The starting design, a 93-residue minibinder, sat with its third and fourth helices against a largely helical patch of its target, a DUF4268 domain-containing protein from Alphaproteobacteria. Nothing was measured experimentally; all structures and binding effects were computational predictions.

Target sequence: MTDDLQRYLQVFAQKATAAGLPVRNPGSNWVPLTPLARGSHVSLSVARNQIQVNLNNDDDADRTKFELLHADRAAVEKEVGEGLTWEKKDGRKKTSVRATMDAGYGDREWDAQHEWALRMISRFQRSFGTRLG

Starting design: MSREERRRAFEEHRREFRRRVREVRNPRARADGEELSRFMESIDPDSLTVEQISEILARGMELLRKYKGEERLREILIKALVAMARLKRAIRA

On binder helix 3, Met61 lay against target Leu68, while Leu64 and Arg65 met target Thr64. Arg65 also formed a salt bridge with target Asp62, which the binder's loop residue Lys68 touched. On helix 4, Arg74, Arg86 and Arg89 paired with target Glu67, Asp72 and Glu79, respectively. Binder Val82 rested on target Asp72 and Ala85 on target Arg131, while Lys88 lay along target Thr130 and hydrogen-bonded to the backbone of target Gly133.

With p.Lys88Phe and p.Arg92Leu, the binder was predicted to hold the target about as tightly as before. Phe88 kept the packing on target Thr130 but lost the hydrogen bond to Gly133, and binder position 92 only grazed Thr130 with either side chain. Binder Arg89 gained a salt bridge to target Asp72, possibly offsetting the loss. The start remained the working design.

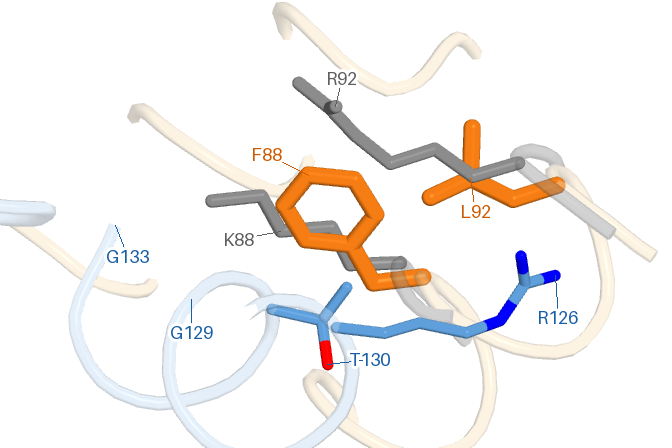
The p.Lys88Phe and p.Arg92Leu swaps near target Arg126, Thr130 and Gly133, with old side chains gray, new ones orange and target residues blue. Only one of the repeated predictions is pictured each time, with dashes for its possible hydrogen bonds; only those that persist from model to model count as bonds in the text.

The p.Leu57Gln variant was expected to bind far more strongly. On helix 3, leucine had scarcely reached target Thr130 and Arg131, whereas glutamine hydrogen-bonded to the Thr130 backbone. Binder Leu81 also settled against target Leu68. The amide probably helped by giving the backbone a polar partner, which leucine could not provide. This variant became the working design.

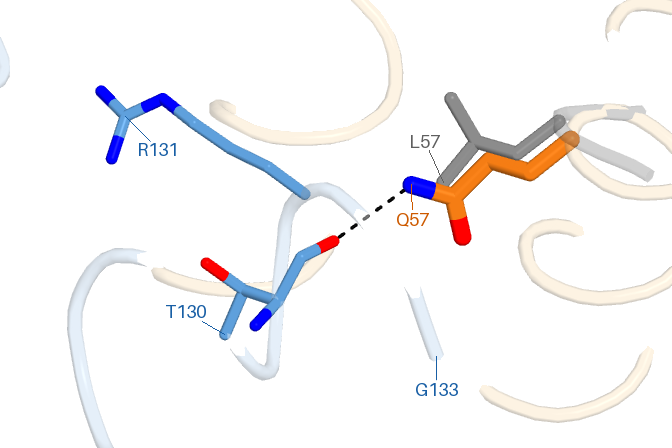
The p.Leu57Gln swap beside target Thr130, Arg131 and Gly133.

According to the model, p.Arg89Glu likely had little effect on binding. On helix 4, arginine had paired with target Glu79 but sat near the like-charged target Arg131. Glutamate instead paired with target Arg126 and hydrogen-bonded to Thr130, to which binder Arg92 also gained a bond. The patch apparently offered a partner for either charge, and the swap was not kept.

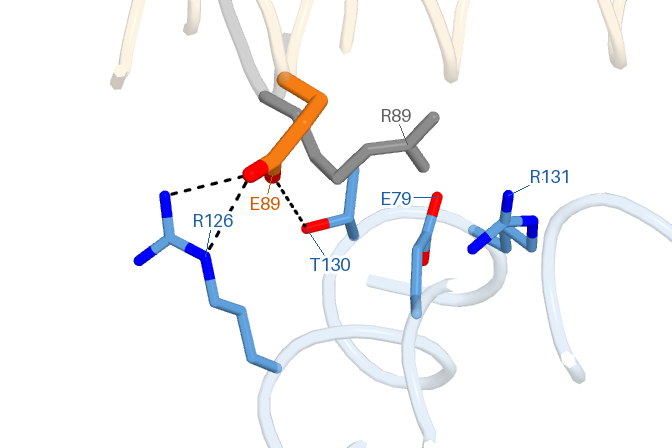
The p.Arg89Glu swap among target Glu79, Arg126, Thr130 and Arg131.

For this binder, p.Ala85Ile with p.Lys88Arg was computed to be roughly binding-neutral. Ile85 reached target Leu68 as well as Arg131, and Arg88 exchanged packing on target Thr130 for hydrogen bonds to the Thr130 and Arg131 backbone. Other hydrogen bonds formed or shifted, but binder Arg65 lost its hold on target Asp62 and Thr64. Gains and losses may have cancelled, and neither swap was retained.

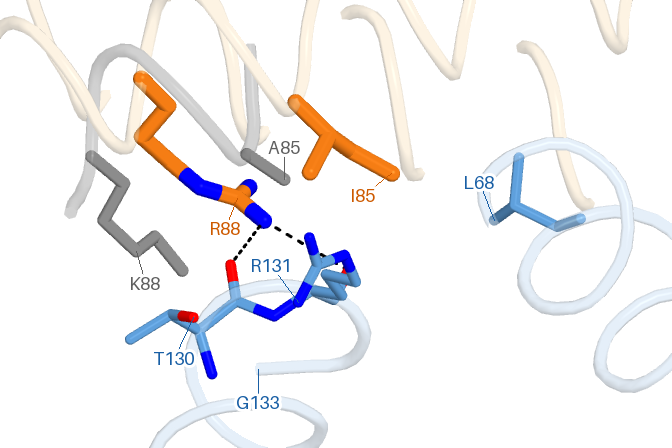
The p.Ala85Ile and p.Lys88Arg swaps with target Leu68, Thr130, Arg131 and Gly133.

What p.Lys68Ile and p.Leu81Glu did, in essence, was reduce predicted binding. In the binder's loop, Ile68 still touched target Asp62, though without a complementary charge. On helix 4, Glu81 reached target Arg131 but also put a carboxylate against the hydrophobic target Leu68, and binder Arg86 lost its salt bridge. Either swap could have been responsible, and both were dropped.

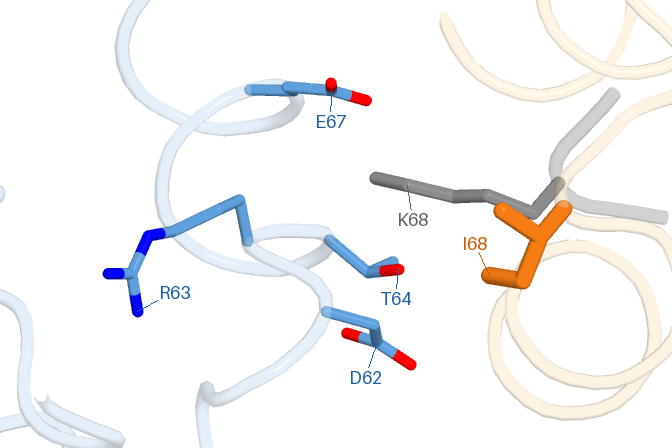
The p.Lys68Ile swap near target Asp62, Arg63, Thr64 and Glu67.

With p.Ser54Leu and p.Ile78Val, the binder was predicted to hold the target far more loosely. Ser54 on helix 3 had just brushed target Gly133, as Ile78 on helix 4 had brushed target Leu68 and Ala71. The variant could not be placed reliably on the target, so there were no new contacts to explain the loss. The working design stood.

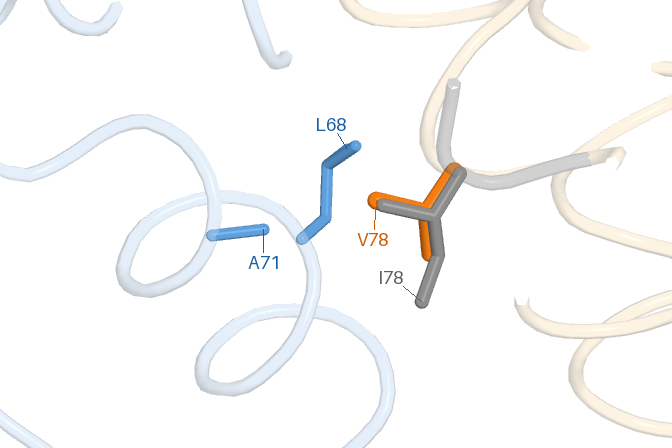
The p.Ile78Val swap beside target Leu68 and Ala71.

The variant carrying p.Ser54Leu alone was expected to bind far less strongly. Leucine made no more contact with target Gly133 than serine had, but binder Gln57 lost its hydrogen bond to the target Thr130 backbone. Added bulk one helical turn away may have disturbed that bond. This swap was thus enough for a large loss without the valine, and it was discarded.

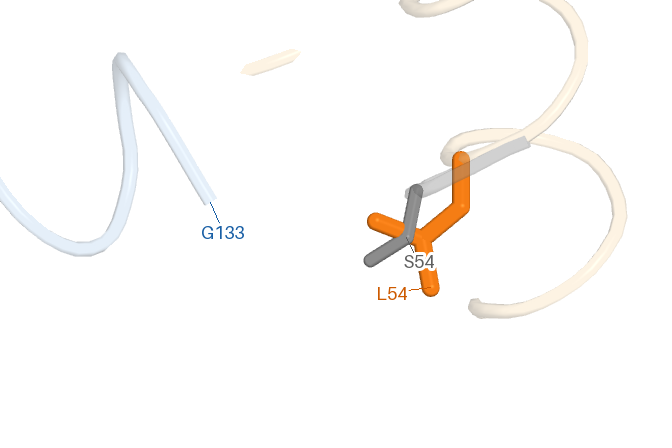
The p.Ser54Leu swap beside target Gly133.

Going by the model, p.Leu64Tyr with p.Arg65Lys likely diminished binding greatly. Both original helix 3 residues had leaned on target Thr64, and Arg65 had bridged to target Asp62 despite the nearby target Lys65. No dependable arrangement of the complex emerged. Crowding by tyrosine and the shorter reach of lysine were both plausible causes, and neither swap was carried forward.

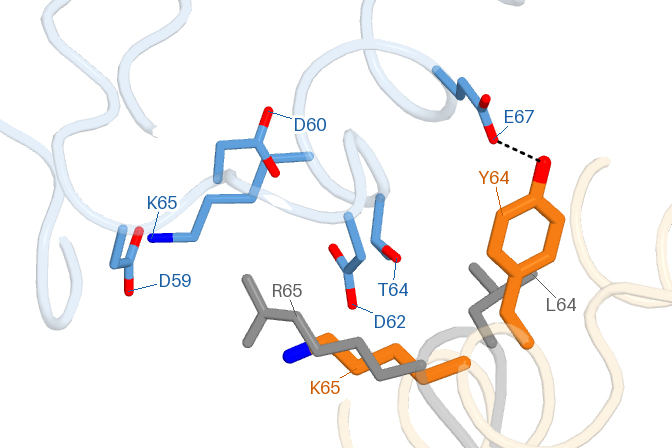
The p.Leu64Tyr and p.Arg65Lys swaps near target Asp60, Asp62, Thr64 and Lys65.

For this binder, p.Arg65Asp was computed to hinder binding severely. The salt bridge to target Asp62 and the packing on Thr64 disappeared, leaving a negative charge close to Asp62. Repulsion from this acidic target loop probably compounded those losses, and a new contact between binder Met61 and target Leu68 did not compensate. Arg65 stayed.

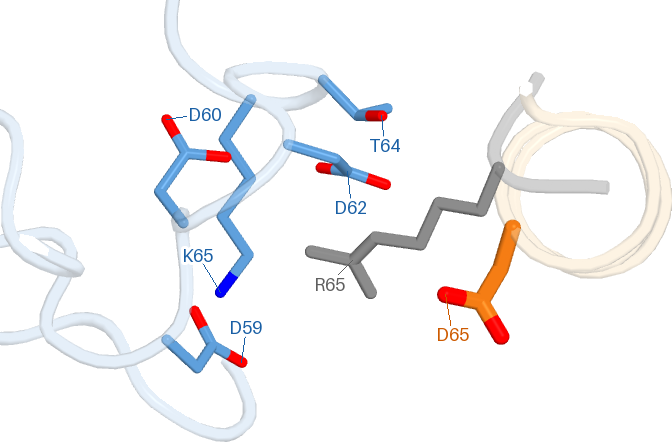
The p.Arg65Asp swap near target Asp59, Asp60, Asp62 and Thr64.

The effect of p.Arg86Ala was to boost predicted binding. This helix 4 position gave up its salt bridge to target Asp72 and made no lasting contact afterward, while binder Arg89 gained a hydrogen bond to target Thr130. The bridge may have been worth little, and removing one of two neighboring arginines may have let the other settle. The swap joined Gln57 in the working design.

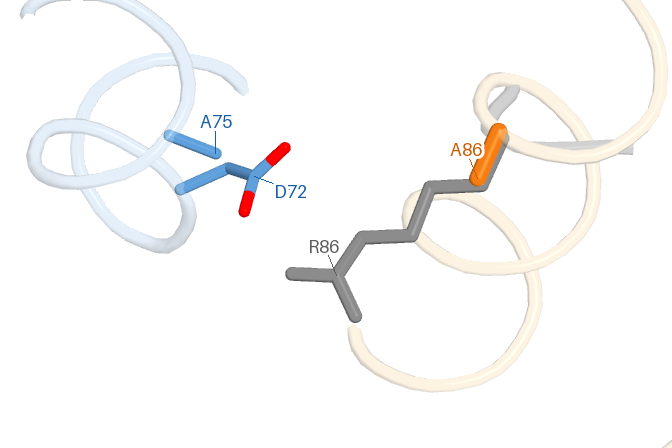
The p.Arg86Ala swap beside target Asp72 and Ala75.

With p.Ile78Gln, the binder was predicted to hold the target more loosely. Isoleucine had been resting against target Glu67, whereas glutamine lay on target Leu68. Binder Lys68 also traded its salt bridge with target Asp62 for a backbone hydrogen bond. A branched hydrophobic side chain perhaps fitted the carbon stem of Glu67 better, and Ile78 was retained.

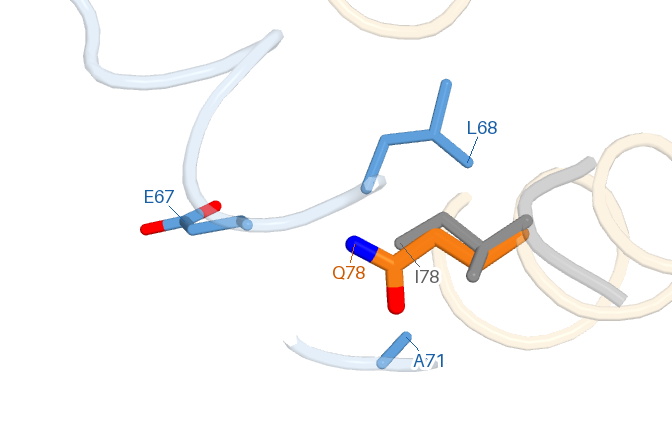
The p.Ile78Gln swap with target Glu67, Leu68 and Ala71.

The p.Val82Phe variant was expected to bind much less strongly. Valine on helix 4 had met only target Asp72, while the ring spread across target Leu68, Ala71 and Asp72. Binder Lys68 gained hydrogen bonds, but Ile78 came off target Glu67. The ring may have wedged the helices apart even as it touched more residues, and it was not kept.

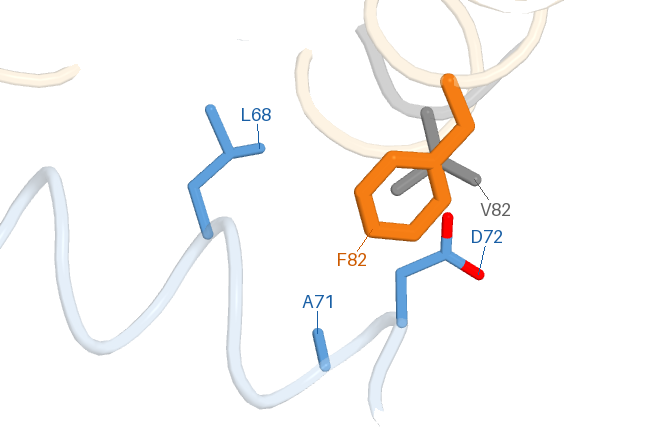
The p.Val82Phe swap with target Leu68, Ala71 and Asp72.

From what the model indicated, p.Leu81Val likely diminished binding. Both side chains reached target Leu68 from helix 4, and binder Gln57 and Lys88 even gained hydrogen bonds to the target backbone. The contacts did not explain the decline, although the shorter valine may have covered Leu68 less fully. The working design kept Leu81.

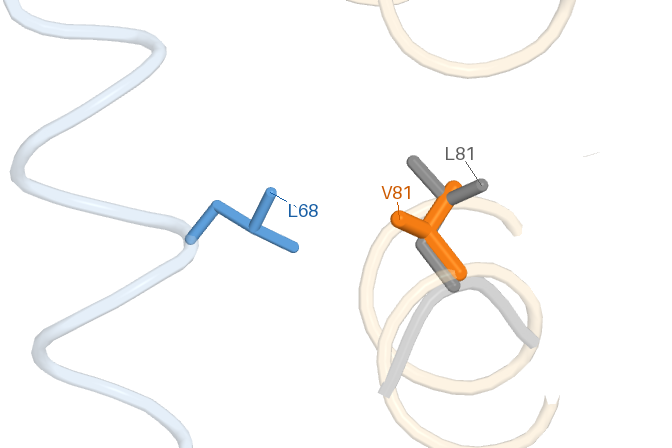
The p.Leu81Val swap beside target Leu68.

For this binder, p.Lys68Pro with p.Arg92Leu was computed to help binding. Proline gave up the lysine's packing and salt bridge with target Asp62, and Leu92, like the arginine before it, only skimmed target Thr130. The contacts therefore offered no explanation. Proline may have stiffened the binder's loop, but neither swap was tried alone, so the credit belonged to the pair. Both entered the working design.

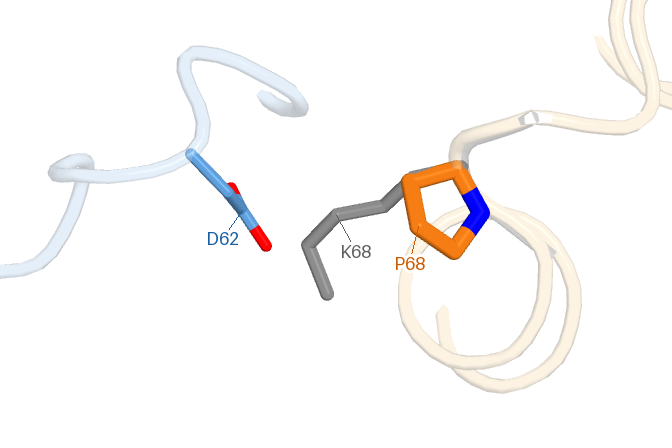
The p.Lys68Pro swap beside target Asp62.

What p.Arg74Phe and p.Leu92Ala did was sharply reduce predicted binding, leaving no trustworthy placement on the target. Arg74 on helix 4 had formed a salt bridge with target Glu67 that phenylalanine could not reproduce, while Leu92 had hardly met target Thr130. Losing the bridge seemed the likelier cause, though the swaps were not separated. Both were set aside.

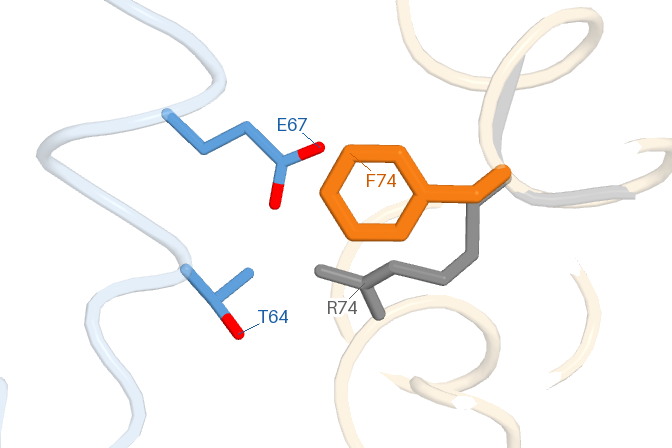
The p.Arg74Phe swap near target Thr64 and Glu67, with the variant laid onto the earlier design's pose.

With p.Ile78Lys, the binder was predicted to grip the target more loosely. Lysine replaced the packing on target Glu67 with a salt bridge and touched target Leu68, while binder Arg65 gained a hydrogen bond to the target Asp59 backbone. As with glutamine, the cost of drawing a polar group out of water may have outweighed its new contacts. Ile78 again stayed.

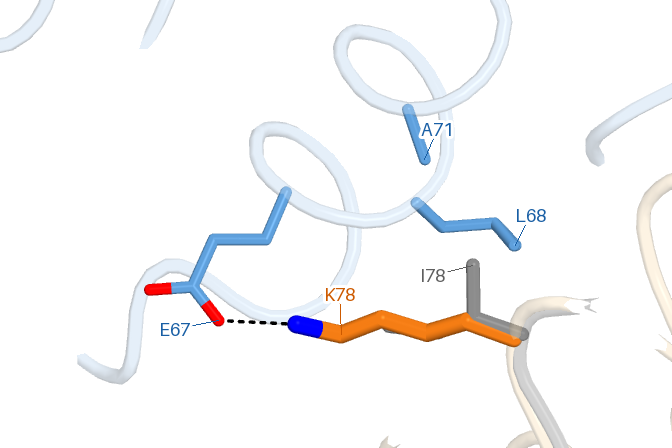
The p.Ile78Lys swap with target Glu67, Leu68 and Ala71.

The p.Lys88Ala variant was expected to bind far less strongly. Alanine kept neither the packing on target Thr130 nor the bond to the Gly133 backbone, and binder Arg89 lost its hydrogen bond to Thr130. Phenylalanine and arginine had been tolerated here, albeit in paired swaps, so reaching Thr130 probably mattered more than charge. The swap was rejected.

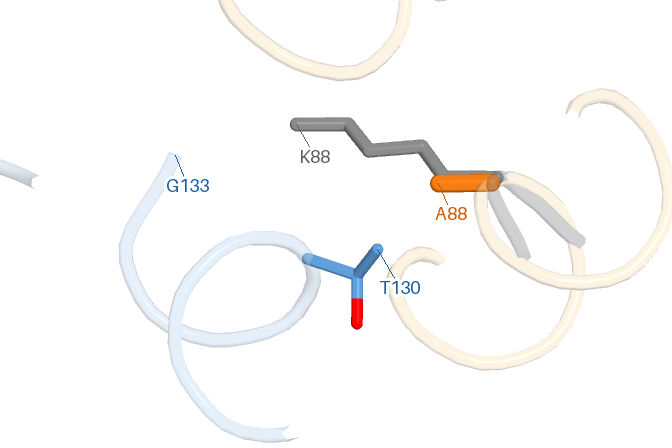
The p.Lys88Ala swap beside target Thr130 and Gly133.

The best design overall carried p.Leu57Gln, p.Lys68Pro, p.Arg86Ala and p.Arg92Leu. It was predicted to bind far better than the start, with a confidently modelled interface.

Final design: MSREERRRAFEEHRREFRRRVREVRNPRARADGEELSRFMESIDPDSLTVEQISEIQARGMELLRKYPGEERLREILIKALVAMAALKRAILA

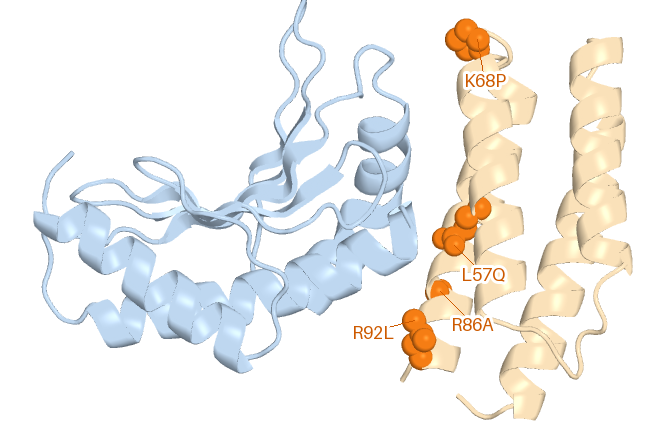
The whole final complex, with the target pale blue, the binder pale orange and side chains that differ from the start as orange spheres.

The predictions favored a binder that met the target's acidic residues with arginine at selected positions: Arg65 against target Asp60 and Asp62 and, less certainly, Arg74 against target Glu67. Near the target's C-terminus, they favored a hydrogen-bonding Gln57 and a side chain at binder position 88 long enough to reach target Thr130. In between, they preferred aliphatic residues of matched size, with binder Ile78, Leu81 and Val82 on target Glu67, Leu68 and Asp72. Binder Met61 and Leu64 covered target Thr64, though neither was varied alone.

Not every salt bridge was needed, since binder position 89 accepted either charge, alanine was preferred at 86, and Pro68 was favored together with Leu92. The binder changes to avoid, on these predictions, were a bulky leucine at 54, an acid at 65, a polar or charged residue at 78, a shorter side chain at 81, an aromatic ring at 82 and truncation at 88.